User: The target is a dinitrogenase iron-molybdenum cofactor biosynthesis protein from a Clostridiaceae bacterium.

Target sequence: MKIAITTSGPSLEDELDKRFGRAETILVYDTDTHFVEVINNAAGAPSGGAGIAAAQRLVDRDVAAVITGQVGPNALRVLEAAGIRLVQGFPGSAKSNLDAFKAGNMGDLQQFVPLHSVK

Starting antibody Fv, numbered sequentially along each chain: VH: EVKLVESGGGLVKPGGSLKLSCAASGFSISNYRMSWVRQTADKRLEWVASIFNTRYKTYSGSVKGRFTISRDIARNILYLQMSSLRSEDTAMYYCARRPQGGIETGHWGQGTLVTVSS VL: DVVVTQTPLSLPVSLGDQASISCRSSEVHLSLIKRNFLEWYLQKPGQSPKLLIYKASRRAPGVPDRFSGSGSGTDFTLKISRVEAEDLGVYYCFDQLSTDKKFGGGTKLEIK

Predicted complex (target, then binder):
């Protein structure tokens, strides 16, 4: 299965970014092949559309779960419709979050950002 | 083998309450979007409620404020707490595992009948 | 309120015919969403509904290639290229991207 992680940079050593739509990169880890795809998430979503664009990229890749910290209402509609599990990330590297997820030590996302909020 | 078994249906008077259960096996309900769907005698299907994660639950307008979806992950059970029941709530209630990324089978249970009648 | 309109309500066919079922949602999907999350279900007599099509156009595992789904936005179509006896039953569309998720009213596919 494929697991996405919103990050500040393209490496598993880079930090989790809690902002789903505004994270610079998304890493897609395949648990079967151990391959990591790097998605440039910064490139050119218009204001208000960044969350939808990020969600669409995960839908296109058949992602089963995403580790993140905050999801806006428009992205949430798309992620829910696709059945992509929302997992609460914690401060630390993408690798540490991924290891915790594989160990079964992570729970559901706790925070949903209203469209008008600034974070 | 994926299996969903609903229980807790029965006859109840208007204004009454009932709690439905769905025992799941062959998969973990924490990994899937789960729903309740009902079918009335005229064969119409109506989505009732979904649970996407612990903090995100959605309800049809017809049941919002009266029904609560919940789950017990440790026991792998989905629930529907129904209150302020009305005659139009009479239906066969199905538990469903929804399609999601890479897993494209919508599994439904056999249903449990709820009859709301004086 | 979201309304999902499914036509026709009854579709009598001969075996081997092509069949076409329409589904229209009153809710406008966002233009940035390239995948529509419309589903098609078949319910045979005495059975629970079974998924045929998800994401508007993808066949569920084990569904024959004579079934095809198409459409985007508000208008969706299910086609059966050559109807077989096991295809008879009631077809439902389901719009799960809407805020108040709705099934269509059903289309009964039956032999003339």
């Amino acid at each position: 299965m494929k697991i996405a992680i919103t990050t500040s940079g393209p490496s598993l050593e880079d930090e989790l970014d809690k902002r789903f739509g505004r994270a610079e990169t998304i890493l897609v880890y395949d648990t079967d092949t151990h391959f990591v795809e790097v998605i440039n998430n910064a490139a050119g979503a218009p204001s208000g559309g960044a969350g939808i664009a990020a969600a669409q990229r995960l839908v296109d890749r058949d992602v089963a779960a995403v580790i993140t910290g905050q999801v806006g209402p428009n992205a949430l509609r798309v992620l829910e419709a696709a059945g992509i599990r929302l997992v609460q990330g914690f401060p630390g590297s993408a690798k540490s979050n991924l290891d915790a997820f594989k160990a079964g030590n992570m729970g559901d996302l706790q925070q949903f950002v209203p469209l008008h909020s600034v974070k | 083998e994926v299996k969903l078994v609903e229980s807790g249906g029965g006859l109840v008077k208007p204004g009454g309450s009932l709690k439905l259960s769905c025992a799941a096996s062959g998969f973990s309900i924490s990994n899937y979007r789960m729903s309740w769907v009902r079918q009335t005698a005229d064969k119409r299907l109506e989505w009732v409620a979904s649970i996407f994660n612990t903090r995100y639950k959605t309800y049809s307008g017809s049941v919002k404020g009266r029904f609560t979806i919940s789950r017990d992950i440790a026991r792998n059970i989905l629930y529907l707490q129904m209150s302020s029941l009305r005659s139009e709530d009479t239906a066969m209630y199905y538990c469903a595992r929804r399609p999601q990324g890479g897993i494209e089978t919508g599994h439904w249970g056999q249903g449990t009948l709820v009859t709301v009648s004086s | 309120d979201v309304v999902v309109t499914q036509t026709p309500l009854s579709l009598p066919v001969s075996l081997g015919d092509q069949a076409s079922i329409s589904c229209r949602s009153s809710e406008v999907h966002l233009s940035l969403i390239k995948r529509n999350f419309l589903e098609w279900y078949l319910q045979k007599p005495g059975q629970s509904p079974k998924l045929l099509i998800y994401k508007a156009s993808r066949r569920a595992p084990g569904v024959p290639d004579r079934f095809s789904g198409s459409g985007s936005g508000t208008d969706f179509t299910l086609k059966i290229s050559r109807v077989e006896a096991e295809d008879l039953g009631v077809y439902y569309c389901f719009d799960q991207l809407s805020t108040d998720k709705k099934f269509g009213g059903g289309t009964k596919l039956e032999i003339k």

Expert: Every structure and binding effect discussed here is computed rather than measured.

User: What happens with heavy F52S and heavy T54S, both in CDR-H2?

Expert: This variant scores far below the starting design. Heavy F52 lies against target L76, L79, E80, G83, I84 and L86, while heavy T54 hydrogen-bonds to target D108. With the serines, no reliable pose emerges. Leaving that largely hydrophobic patch uncovered is a plausible cause, though the two mutations are not separated.

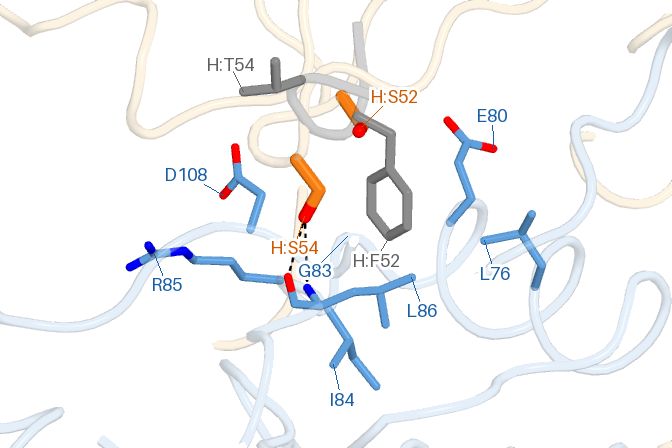
Heavy F52S and T54S near target L76, E80, L86 and D108, with old side chains gray, new ones orange and target residues blue. Dashes in these pictures mark polar contacts in a single prediction; only those that persist from model to model count as bonds in the text.

User: What about heavy R55G in CDR-H2 with light F37L in CDR-L1?

Expert: The pair is predicted to impair binding. Heavy R55 hydrogen-bonds to target Q110 and rests against F112, and light F37 covers target V59, V78, A81 and A82. The variant's placement is uncertain. Glycine removes a side chain and leucine offers less surface than a ring, so either could contribute.

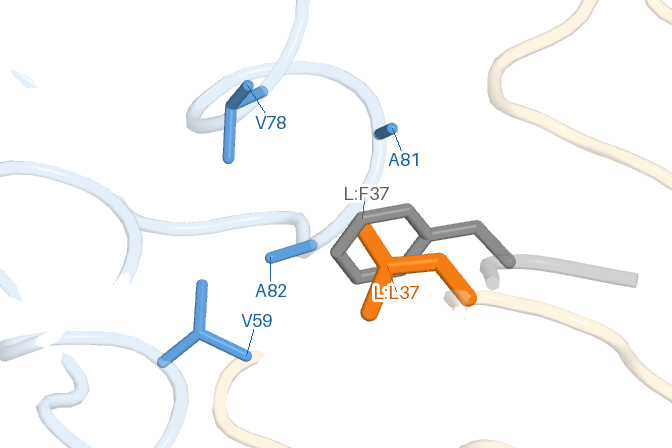
Light F37L beside target V59, V78, A81 and A82.

User: How does heavy F52N fare alongside light I33Q in CDR-L1?

Expert: It scores well below the starting design. Heavy F52 covers the patch around target L76 and L86, and light I33 touches target V78. Both become polar amides, probably a poor match for these nonpolar surfaces, and the model finds no convincing pose.

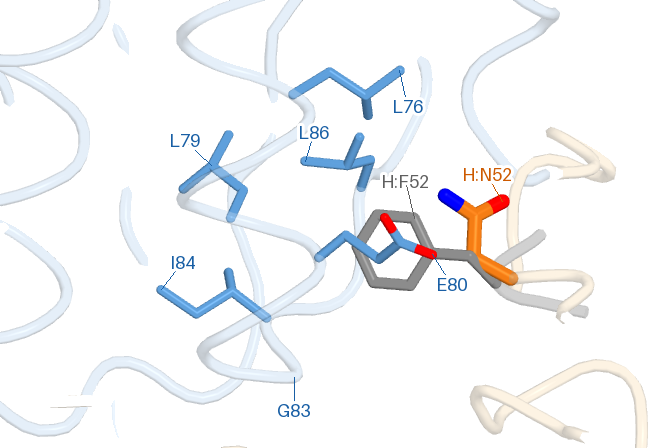
Heavy F52N with target L76, L79, E80, G83, I84 and L86.

User: And heavy P99E, in CDR-H3?

Expert: This mutation is predicted to improve binding, and the variant becomes the working design. Proline and glutamate both only graze target A82, so direct contact does not explain it. Elsewhere, light L30, I33 and N36 gain packing on target R77, Q56 and V59, respectively, while light Q96 loses its hydrogen bond to the target A81 backbone. Removing the rigid proline may let the loops settle differently.

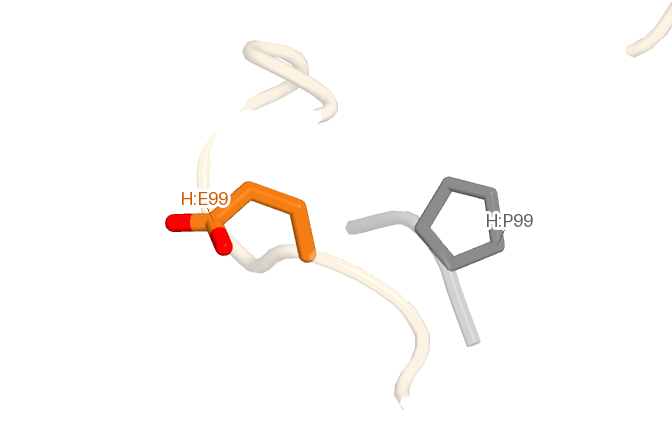
Heavy P99E, with no target residue close enough to be drawn.

User: What does light Q96R do in CDR-L3?

Expert: It scores far below the working design. Light Q96 just brushes target A81, and with arginine the complex has no dependable pose. So faint a contact explains little, but a longer, charged side chain may be hard to fit beside this helix.

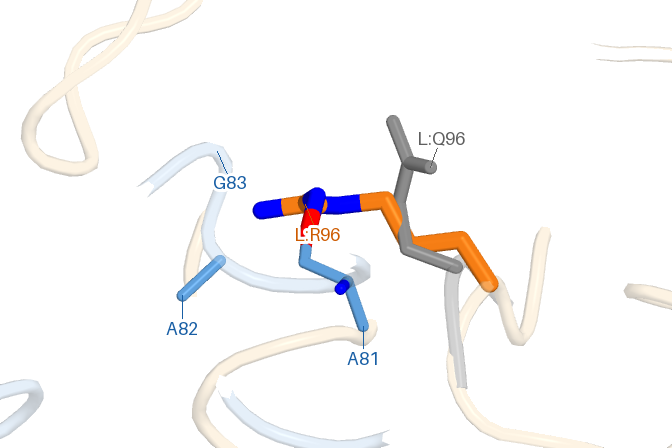
Light Q96R near target A81, A82 and G83.

User: How about light H29D, in CDR-L1?

Expert: The prediction is that it impairs binding. The histidine skims target R77, and the aspartate makes no lasting target contact despite its complementary charge. Light I33 and N36 also lose their packing on target Q56 and V59, and heavy F52 loses target G83, which suggests a subtle shift across the interface.

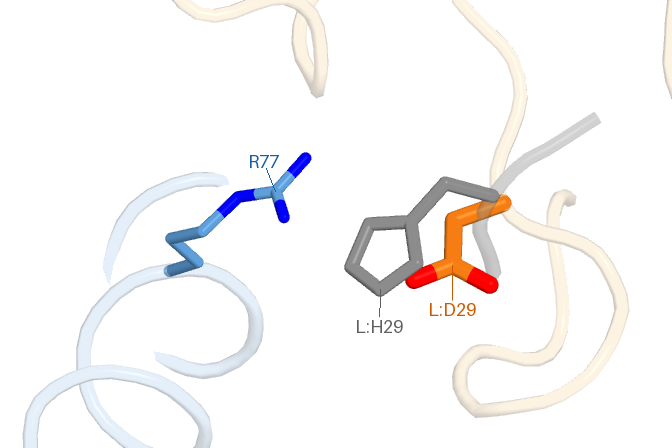
Light H29D and target R77.

User: Suppose heavy F52S is paired with light R35V in CDR-L1?

Expert: That variant falls far below the working design in score. Light R35 has no stable target contact at this stage, whereas heavy F52 still covers the patch around target L76 and L86. The variant cannot be placed with confidence. Losing the ring with nothing to replace it is the likelier cause, though neither mutation is tested alone.

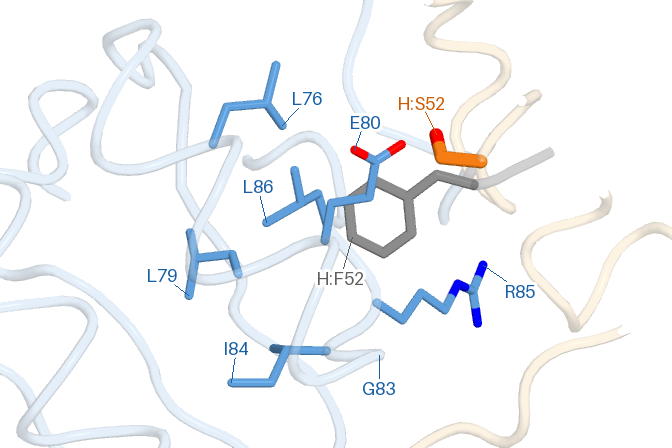
Heavy F52S facing target L76, L79, E80, I84 and L86.

User: What is the effect of heavy N53L, in CDR-H2?

Expert: It is predicted to impair binding severely. Heavy N53 sits against target D108, and leucine leaves the pose unresolved. Leucine is bulkier and cannot hydrogen-bond through its side chain, so this spot seems to prefer a small polar residue.

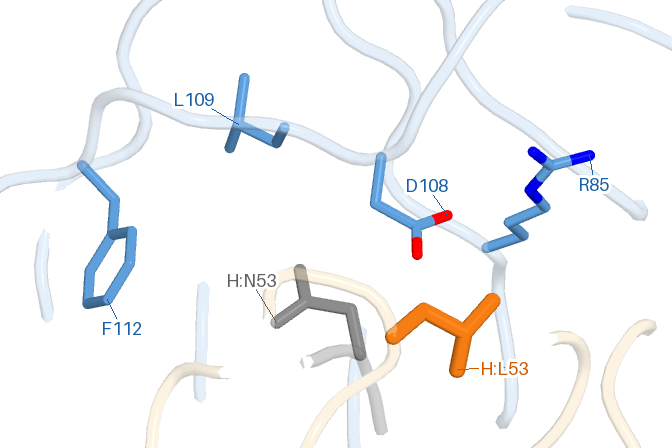
Heavy N53L among target R85, D108, L109 and F112.

User: What if light Q96R comes with light T99L, also in CDR-L3?

Expert: Together they score far below the working design. Light Q96 grazes target A81 and light T99 hydrogen-bonds to target R77, a bond that a leucine side chain cannot make. No trustworthy pose results. Since Q96R alone already carries a large penalty, the effect of T99L remains unknown.

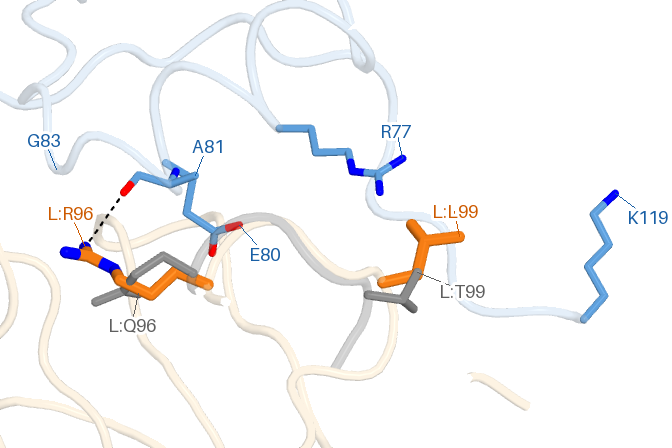
Light T99L and Q96R near target R77, E80 and A81.

User: And light F37Y by itself?

Expert: A large impairment of binding is predicted. Light F37 nestles among target V59, V78, A81 and A82, and the tyrosine variant has no credible pose. The only addition is a hydroxyl, which probably lacks room or a polar partner in this hydrophobic hollow.

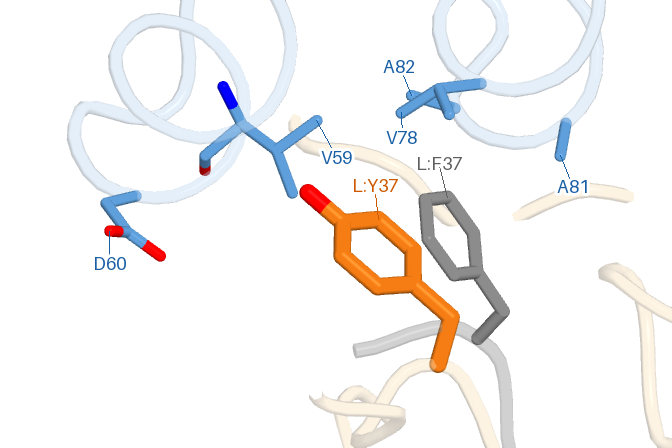
Light F37Y, laid onto the earlier design's pose, with target V59, D60, V78, A81 and A82.

User: What comes of heavy G101N in CDR-H3 together with light R35V?

Expert: This variant scores above the working design and takes its place. The glycine hardly reaches target D62, V63 and A64. Heavy N101 hydrogen-bonds to the backbone of target V59 and V63, packs against D62 and I84, and forms a backbone-to-backbone bond with A82. Light V35 rests on target V59, where the arginine held no steady contact.

Elsewhere, heavy N53 gains a bond to the target L109 backbone, while light E27 loses its salt bridge to target R77. An amide suits exposed backbone and valine suits a nonpolar neighbour, so both mutations may help.

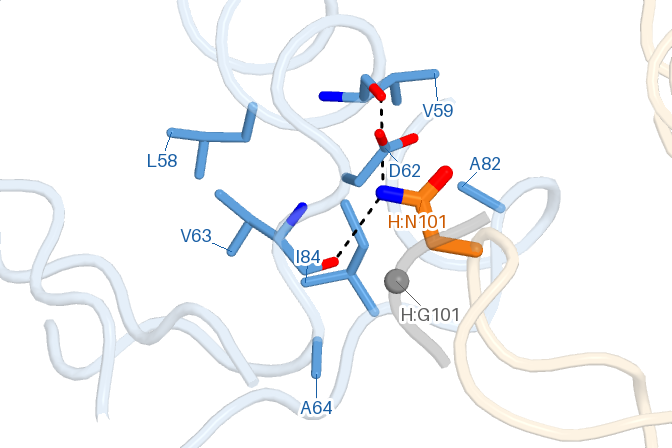
Heavy G101N with target V59, D62, V63, A64, A82 and I84.

User: How do heavy R33W in CDR-H1 and heavy F52G behave together?

Expert: They are predicted to improve binding, and both enter the working design. Heavy R33 holds target E80 through a salt bridge, packing and a hydrogen bond to its backbone. Heavy W33 instead lies against target L76, E80, G83 and L86 and hydrogen-bonds to the I84 backbone. It thus takes over much of the surface that heavy F52 covered, while G52 makes no persistent contact.

Heavy N53 trades its contacts with target D108, L109 and F112 for a bond to the L86 backbone, and heavy S30 and R55 gain bonds to target R85 and Q88, respectively. Glycine probably makes room for the tryptophan. The earlier F52 variants supply no replacement ring, which may be why they score so differently.

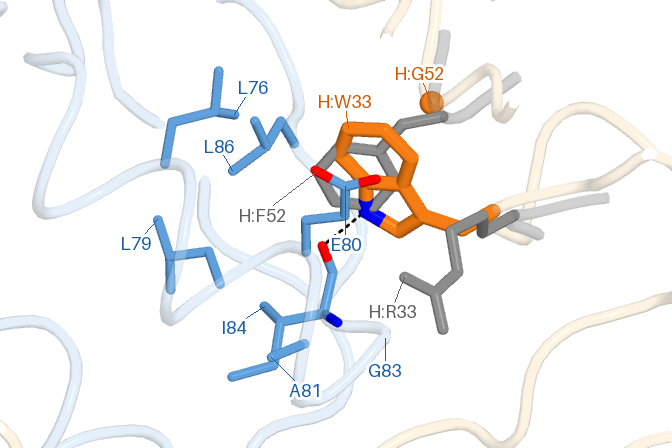
Heavy R33W and F52G beside target L76, E80, G83, I84 and L86.

User: What about combining light H29D and light F37L?

Expert: The combination scores below the working design. Neither residue at light 29 engages the target steadily. Light L37 keeps target A81 and A82 but loses V59 and V78, suggesting that it underfills the hollow. New contacts, including a salt bridge from light K55 to target D62, do not compensate. H29D also scores lower on its own earlier, so F37L may not be solely responsible.

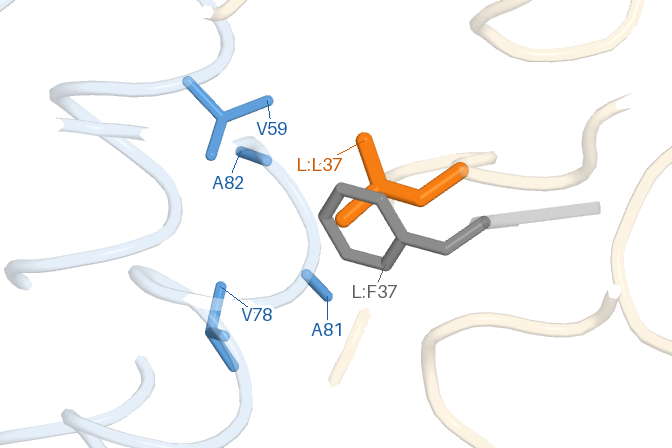
Light F37L against target V59, V78, A81 and A82.

User: And heavy S30Y in CDR-H1 with heavy N53H?

Expert: These are predicted to impair binding greatly. The backbone hydrogen bond from heavy S30 to target R85 gives way to packing by the tyrosine. Heavy N53 bonds to the target L86 backbone, whereas histidine only skims L86 and Q88. Heavy framework residues R71 and I73 also lose their salt bridge and packing, respectively, with target D108. The larger side chains may push this edge away, though their shares cannot be separated.

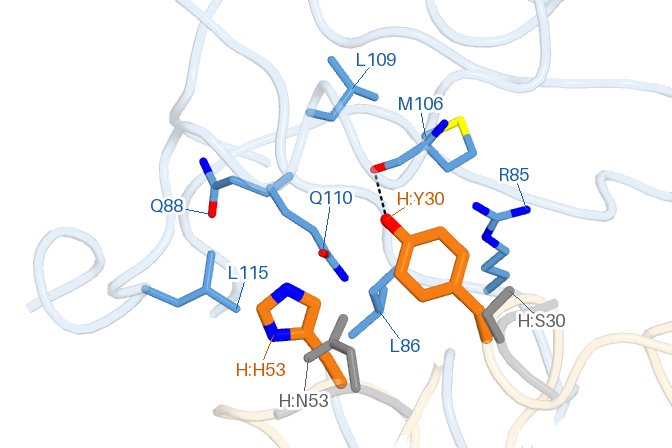
Heavy S30Y and N53H near target R85, L86 and Q88.

User: Which design is best overall, and what does this target want from a binder?

Expert: The best carries heavy R33W, F52G, P99E and G101N with light R35V. It scores far above the starting design, and its interface is modelled with confidence.

Final sequence: VH: EVKLVESGGGLVKPGGSLKLSCAASGFSISNYWMSWVRQTADKRLEWVASIGNTRYKTYSGSVKGRFTISRDIARNILYLQMSSLRSEDTAMYYCARREQNGIETGHWGQGTLVTVSS VL: DVVVTQTPLSLPVSLGDQASISCRSSEVHLSLIKVNFLEWYLQKPGQSPKLLIYKASRRAPGVPDRFSGSGSGTDFTLKISRVEAEDLGVYYCFDQLSTDKKFGGGTKLEIK

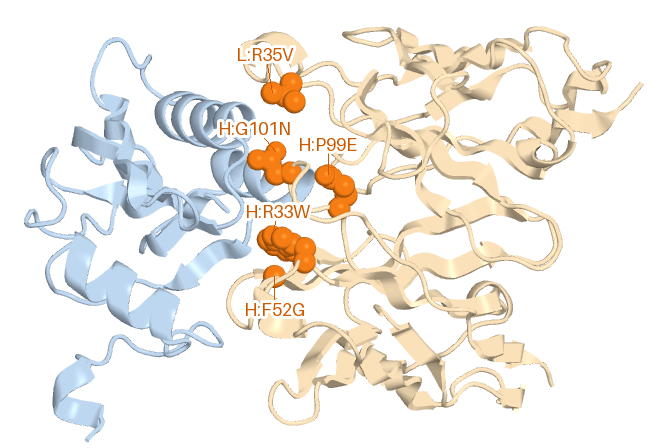
The whole final complex, with the target pale blue, the binder pale orange and side chains that differ from the start as orange spheres.

The predictions favor aromatic cover on two target surfaces. The patch around L76 and L86 takes heavy F52 or, better, heavy W33 paired with G52. The hollow formed by V59, V78, A81 and A82 suits phenylalanine at light 37, with nonpolar light I33 and V35 nearby.

They also favor compact polar residues that hydrogen-bond to the target: heavy N101 at the V59 and V63 backbone, and heavy S30, N31 and N53 along the R85 and L86 strand. Glutamate is preferred to proline at heavy 99, apparently for an indirect reason. Salt bridges from heavy R71, light R58 and light K101 meet target D108, D62 and E80, respectively.

The predictions argue against removing the heavy 52 ring without a replacement, enlarging heavy N53, swapping light F37 for tyrosine or probably leucine, and placing arginine at light 96 or aspartate at light 29.